# Fitting a minibinder to a DUF192 protein

The surface covered by this binder was made mostly of loops rich in tryptophan, tyrosine and histidine, with a short helical stretch at one side. It belonged to a DUF192 domain-containing protein from Anaerosolibacter. The binder, 83 residues long, laid two of its three helices across it.

Target sequence: MLKNITTGEMLVHKLEHADTPAKAVQGLLGRSRIEDNYAMIIYHCQSIHTWYMKFSIDVIFLDPYKRVLCIVKNMAPWRYIGYIKGSEYAIESKVNSFSSRIAIGDQLAW

Starting binder: MEEEPDEDTLREAGEQAMALAAYLRFKADRDPDWNLEAIRLELAIIRKIYKDHKEHPVFRRKAKKAIREIERIIRRKERRRRR

Computed backbone of the complex, before any changes:
């Protein structure tokens, strides 16, 4: 369960953890869609590419303390973003799932 | 069934491949024990793009250069891990 501690809001219930190098590189590759109530957390991540992806996503970068550093909305397939200085996590979600309910500096928890 | 990238997208992908190579070098330098598996998996993705789209000259040149950079990173880390 992903929460915004700063606002007290629950963001999504379904979390997948990409906590190995293989899972982190795979990401959401190979999928044709994801649910609104879903996010993938990619650990130890400062850069994201969407090569071969089939749909757009929102990407949120977090520091080691799980504070929001950067919010990338509507990242299309065949794009790259990096390097996000200080990032330790990246969260990928469906476009407009919860990006409007967070702000830079907000504290998240899972 | 899924759309293929157009020429402008491939040109940008070539630049993006160079950026990813620089990022991997930066990570490898800061963390000598960083897992080579992640680097190899990223290389495999770039090699697939290269194989699929090497008929595009600008992309081909940039992608090949990125591949060489990542291969050098891997060779350097493998030497440091030898007994």
């Amino acid at each position: 369960m992903l929460k915004n501690i700063t606002t007290g809001e629950m963001l999504v219930h379904k979390l997948e953890h990409a906590d190995t190098p293989a899972k982190a590189v795979q990401g959401l590759l190979g999928r044709s869609r994801i649910e609104d109530n879903y996010a993938m957390i990619i650990y130890h991540c400062q850069s994201i590419h969407t090569w071969y992806m089939k749909f757009s996503i929102d990407v949120i970068f977090l520091d080691p303390y799980k504070r929001v550093l950067c919010i990338v909305k509507n990242m299309a397939p065949w794009r790259y973003i990096g390097y996000i200085k200080g990032s330790e996590y990246a969260i990928e979600s469906k476009v407009n799932s919860f990006s409007s309910r967070i702000a830079i500096g907000d504290q998240l928890a899972w | 069934m899924e759309e293929e990238p157009d020429e402008d997208t491939l040109r940008e992908a070539g630049e993006q491949a160079m950026a990813l190579a620089a990022y991997l070098r930066f990570k490898a330098d800061r963390d000598p024990d960083w897992n080579l598996e992640a680097i190899r998996l990223e290389l495999a993705i770039i090699r697939k793009i290269y194989k699929d789209h090497k008929e595009h000259p600008v992309f081909r040149r940039k992608a090949k250069k990125a591949i060489r950079e990542i291969e050098r990173i891997i060779r350097r880390k493998e030497r440091r891990r030898r007994r």

Nothing here was measured: the structures were computed, and every verdict on binding came from scoring a predicted interface. Each variant was built on, and compared with, the parent, meaning the best design up to that point. All replacements were in the binder.

## Around target H49 and W51

The replacement E42S scored below the parent. In helix 2, the glutamate had lain against target V25 and hydrogen-bonded to target H49. Serine only grazed the valine and lost the bond, so it was probably too short to bridge them.

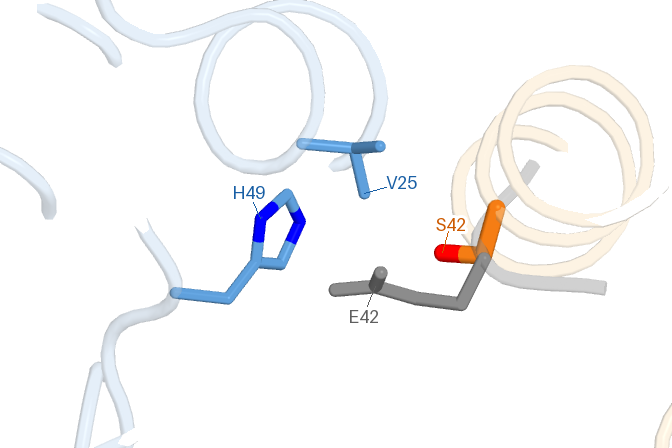
E42S beside target V25 and H49, with the old side chain gray, the new one orange and target residues blue. Dashes in these pictures mark polar contacts in a single prediction; some don't hold up in repeat predictions, and the text doesn't count them.

With A13R, L20N and L41V together, the modelled interface deteriorated. The arginine reached target W78, but binder P5 and T9 came away from that ring, and binder Q16 left target R79. The asparagine and valine kept their predecessors' partners, although a polar amide may suit target W51 and Y80 less well than leucine did.

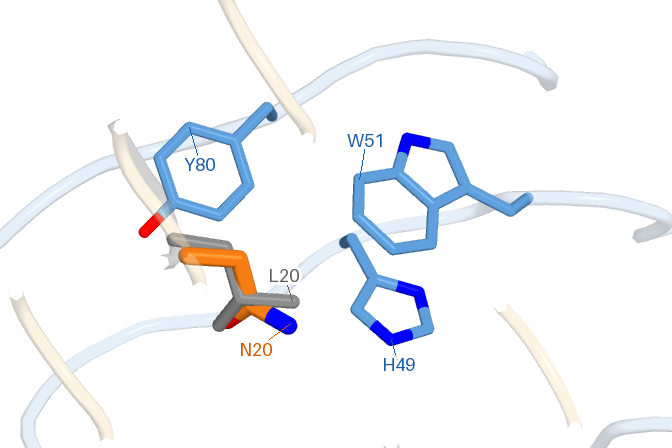
L20N with target H49, W51 and Y80.

The variant carrying A17Y, N35H and H53L underperformed in silico. The tyrosine settled against target W51 while binder Q16 lost its packing there, perhaps crowded out. The histidine gave up target P21, and the leucine found no steady partner. Binder E12 gained a salt bridge to target R79, evidently not enough to compensate.

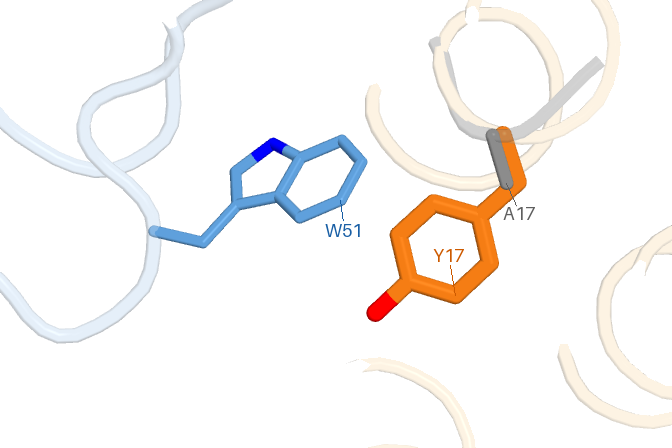
A17Y next to target W51.

Combining Q16Y, Y23N and I49F gave a poorer predicted binder. The pose shifted, and the hydrogen bonds from binder Q16 to target W51 and from binder Y23 to target Q46 disappeared. The phenylalanine kept the isoleucine's partners, which made the lost polar contacts in helix 1 the likelier cause.

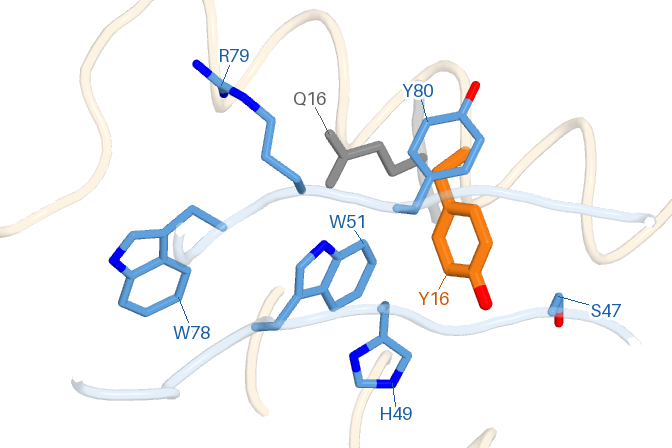
Q16Y among target S47, H49, W51, W78, R79 and Y80.

## Along the contact helices

A17F, F26W and K27E together scored far below the parent, and no reliable pose emerged. In the parent, binder F26 had rested on target Y83, and binder K27 had hydrogen-bonded to target Q46 and the backbone of target H44. Larger rings or the reversed charge could have been responsible.

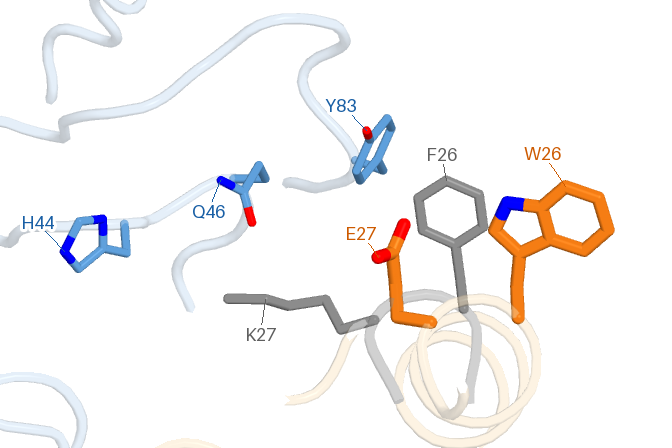
K27E and F26W, laid onto the parent's pose, with target H44, Q46 and Y83.

After F26R, A38S and E42L, the modelled interface deteriorated sharply, leaving the binder's placement uncertain. Leucine could not supply the glutamate's hydrogen bond to target H49. The other replacements put polar groups where the parent had met target Y83 and P21, so blame could not be assigned.

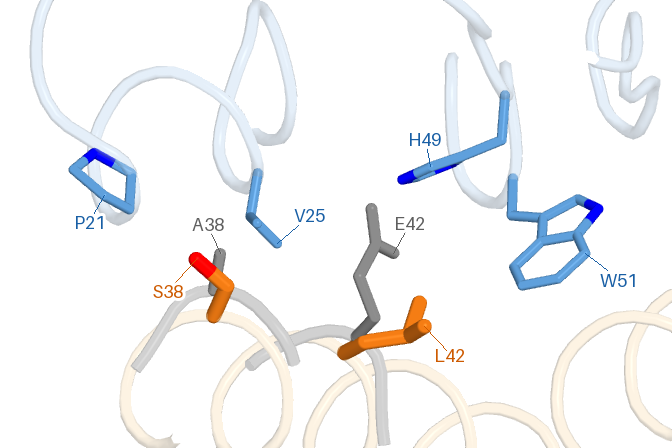
E42L and A38S with target P21, V25, H49 and W51.

A13P alone made a far poorer predicted binder, with no trustworthy pose. The alanine had only brushed target W51, so little direct contact was at stake. Proline lacks the backbone NH that a helix needs, and it probably distorted helix 1.

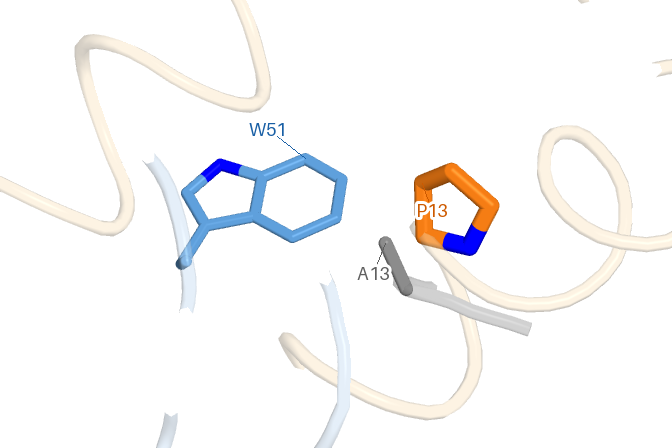
A13P near target W51.

K48L scored about level with the parent and was not carried forward. Both side chains lay against target Y52, suggesting that the lysine contributed through its hydrocarbon stem more than its charge.

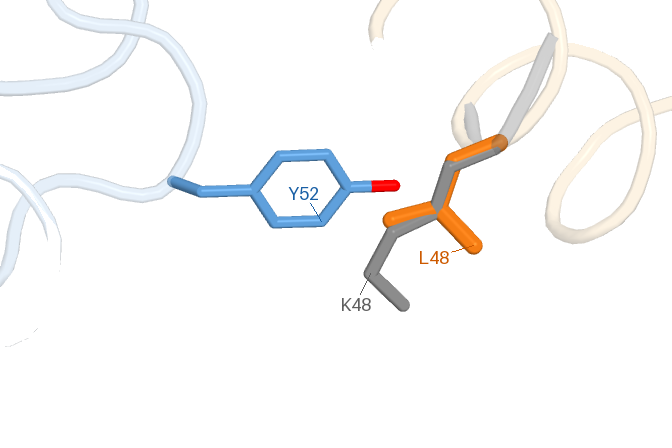
K48L beside target Y52.

The combination of Q16P, L20V and Y23F underperformed badly in silico and could not be placed with confidence. It put another proline in helix 1, shortened the leucine that had covered target W51 and Y80, and removed the tyrosine hydroxyl near target Q46. Any of these might have mattered.

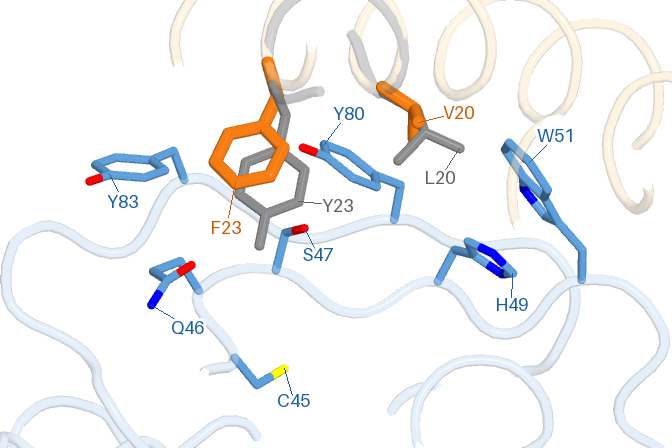
Y23F and L20V with target C45, Q46, S47, H49, W51, Y80 and Y83.

A17T left the modelled interface about as good as before, and the parent stayed. Threonine made fuller contact with target W51 than alanine had, but binder I46 slipped off the same ring, so gain and loss may have cancelled.

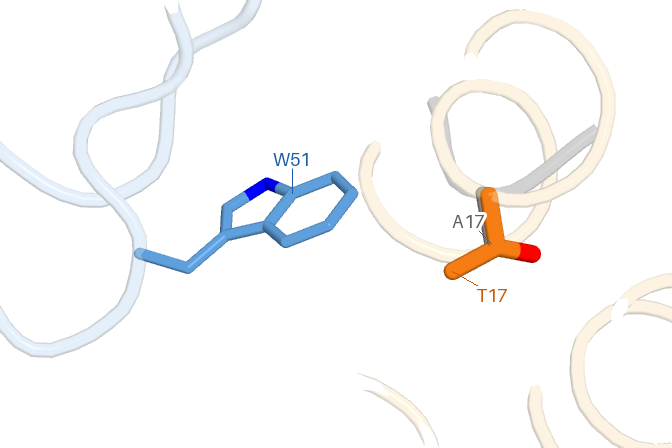
A17T next to target W51.

Together, R30K, E42H and I45V scored well below the parent, yielding no dependable pose. Binder R30 had hardly touched target Y83, whereas binder E42 and I45 had both engaged target H49. Disturbing that polar and hydrophobic pairing was a plausible cause.

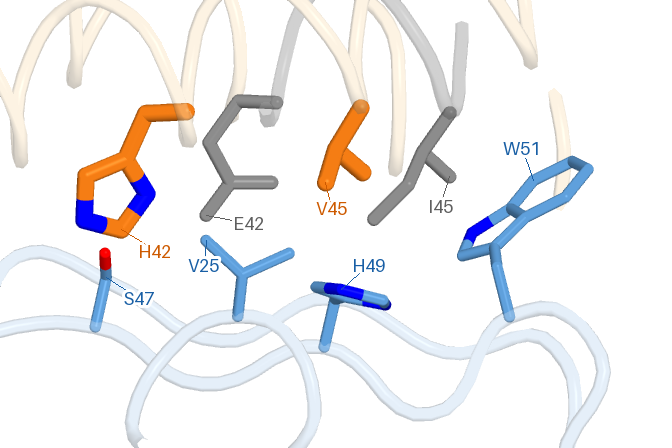
I45V and E42H with target V25, S47, H49 and W51.

A19M, Y23L and E42D also produced a much poorer predicted binder whose position was unresolved. Methionine added bulk where alanine had fitted against target Y80, and leucine could not hydrogen-bond to target Q46. Aspartate kept the glutamate's charge but shortened its reach toward target H49.

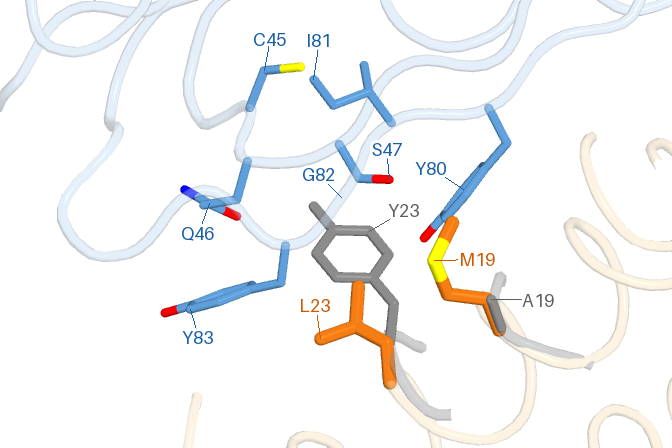
Y23L and A19M, laid onto the parent's pose, with target C45, Q46, S47, Y80, I81, G82 and Y83.

## The binder's connecting loop and its neighbours

D31Y outperformed the parent in silico and took its place. The aspartate, in the loop between helices 1 and 2, had made no lasting contact. Tyrosine lay against target H44 and E88 and hydrogen-bonded to the latter. A neutral hydrogen-bond donor probably suited that acidic neighbour better than another carboxylate did.

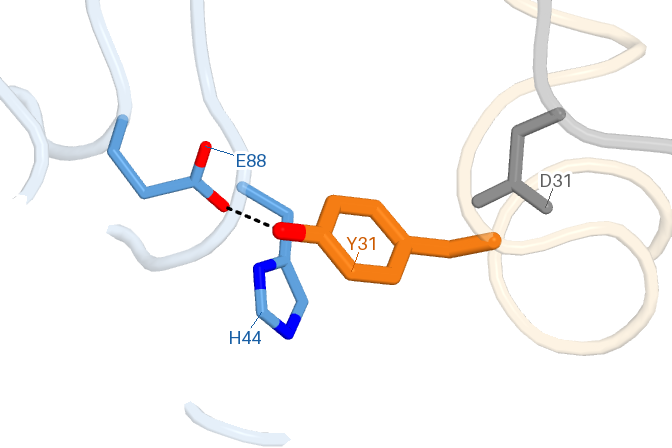
D31Y with target H44 and E88, the earlier binder laid onto the variant's pose.

Adding K27M, E37Y and E42I made the modelled interface deteriorate steeply. The methionine lost the hydrogen bond to the backbone of target H44, and the tyrosine met target A22 instead of P21. The isoleucine still covered target V25 but had no bond to target H49. In the loop, binder R30 lost a salt bridge to target E88, and binder Y31 its packing there.

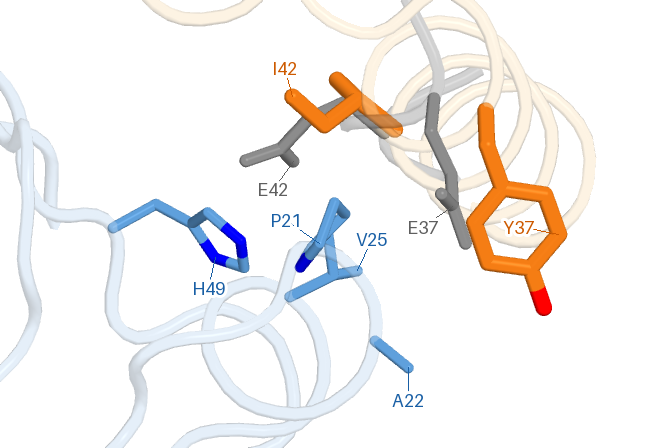
E42I and E37Y with target P21, A22, V25 and H49.

## The aromatic residues from target W51 to Y83

The variant with E2P, I49A and I73L scored above the parent and succeeded it. Alanine kept the isoleucine's contacts with target W51, Y52 and W78, including a backbone hydrogen bond to the tyrosine. Binder A13 and A17 now met target W51, while binder L20 moved from it to target H49 and binder Y31 stopped packing against target E88. The smaller side chain may have let the helices settle differently. The proline only skimmed target K54 and the leucine had no steady contact, but no replacement was tested alone.

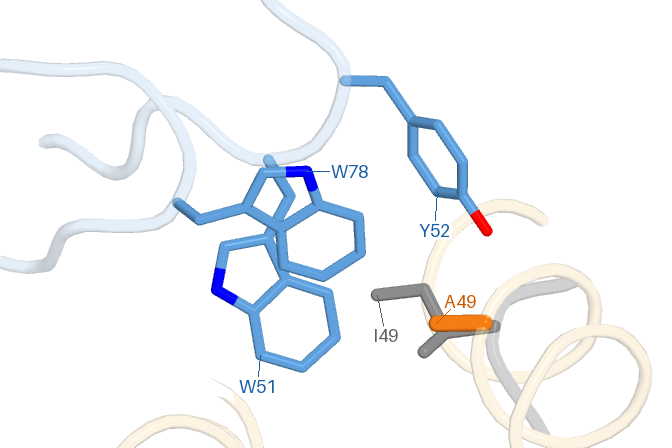
I49A with target W51, Y52 and W78.

Y23F, I46V and D52N together gave a far poorer predicted binder. Phenylalanine still lay on target Q46, S47 and Y83, but lost the hydrogen bonds to target Q46 and the backbone of target S47. The asparagine lost the aspartate's bond to target Y52, while the valine remained as marginal as the isoleucine. Similar shapes apparently could not make up for missing polar contacts.

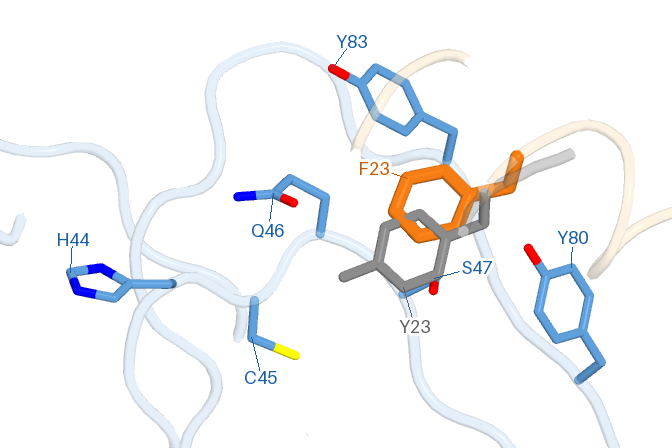
Y23F with target H44, C45, Q46, S47, Y80 and Y83.

With A13V, F26K and K27L, the modelled interface improved, and this variant became the parent. Valine touched both target W51 and W78, plausibly a good hydrophobic fit, and lysine kept the phenylalanine's contact with target Y83. Binder I46 and Y31 regained packing on target W51 and E88 respectively, though binder T9 and A49 left target W78. The leucine gave up the bond to the backbone of target H44, which was therefore dispensable in this setting.

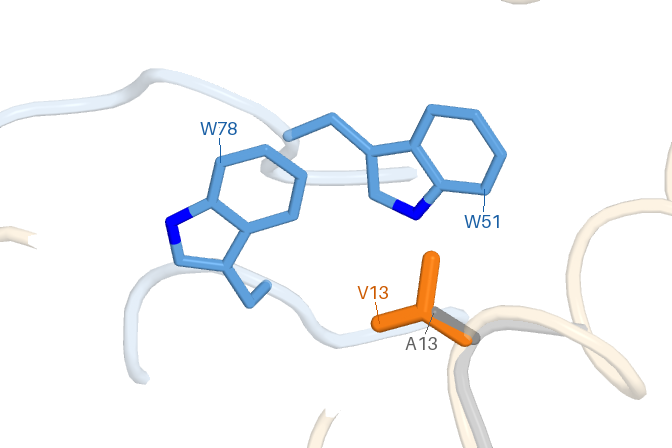
A13V with target W51 and W78.

## The helical patch at target P21 and V25

A38V underperformed in silico. Valine pressed against target P21 and V25, which alanine had only grazed in this parent, and binder L41 also reached target P21. Binder Y31 lost its packing on target E88, but an earlier improvement had survived that loss, so the contacts did not fully explain the result.

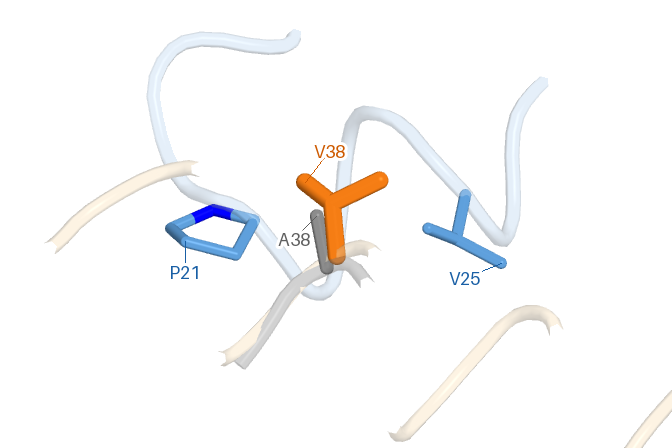
A38V with target P21 and V25.

R11V, A38V and R47K together likewise scored below the parent. Binder positions 11 and 47 had no steady contact before or after. V38 again met target P21 and V25, while binder Y31 loosened from target Q46 and E88, and binder W34 left target A24. Extra bulk at position 38 may have displaced the neighbouring loop.

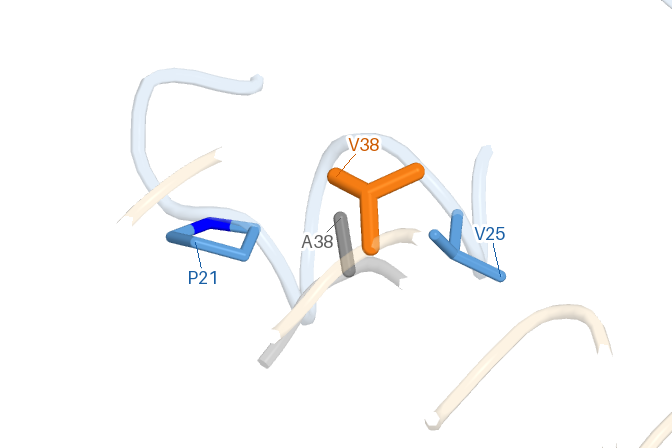
A38V, within the combined variant, beside target P21 and V25.

## What this target wants from a binder

The best design carried E2P, A13V, F26K, K27L, D31Y, I49A and I73L. It scored far above the start, and its interface was predicted with confidence.

Final binder: MPEEPDEDTLREVGEQAMALAAYLRKLADRYPDWNLEAIRLELAIIRKAYKDHKEHPVFRRKAKKAIREIERLIRRKERRRRR

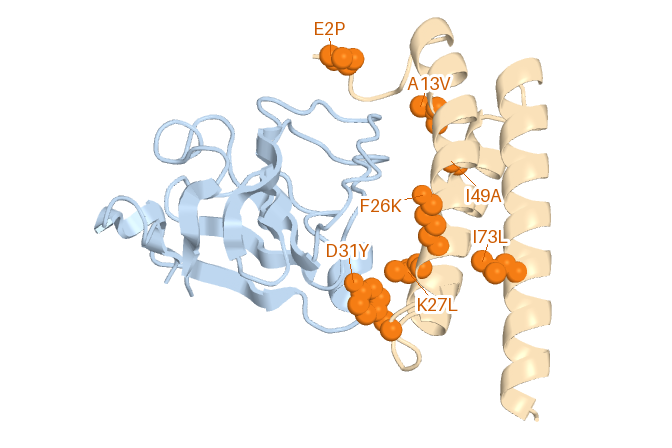
The final complex, with the target pale blue, the binder pale orange and side chains that differ from the start as orange spheres.

The predictions favored hydrophobic cover for the target's exposed rings, anchored by well-placed hydrogen bonds. Single replacements supported a tyrosine at binder position 31, facing target H44 and E88, and a glutamate at 42, reaching target H49. Combined variants suggested keeping binder Y23 against target Q46, binder Q16 against target W51 and binder D52 against target Y52. Binder W34 covered the region from target D19 to A24, though it was never varied.

Near target W51 and W78, the favored design had compact nonpolar side chains at binder positions 13 and 49, both introduced alongside other changes. Position 48 accepted lysine or leucine, and position 17 alanine or threonine. The predictions argued against proline within helix 1, valine in place of the small alanine at 38, and any replacement that kept packing at the expense of the hydrogen bonds at 23 or 42.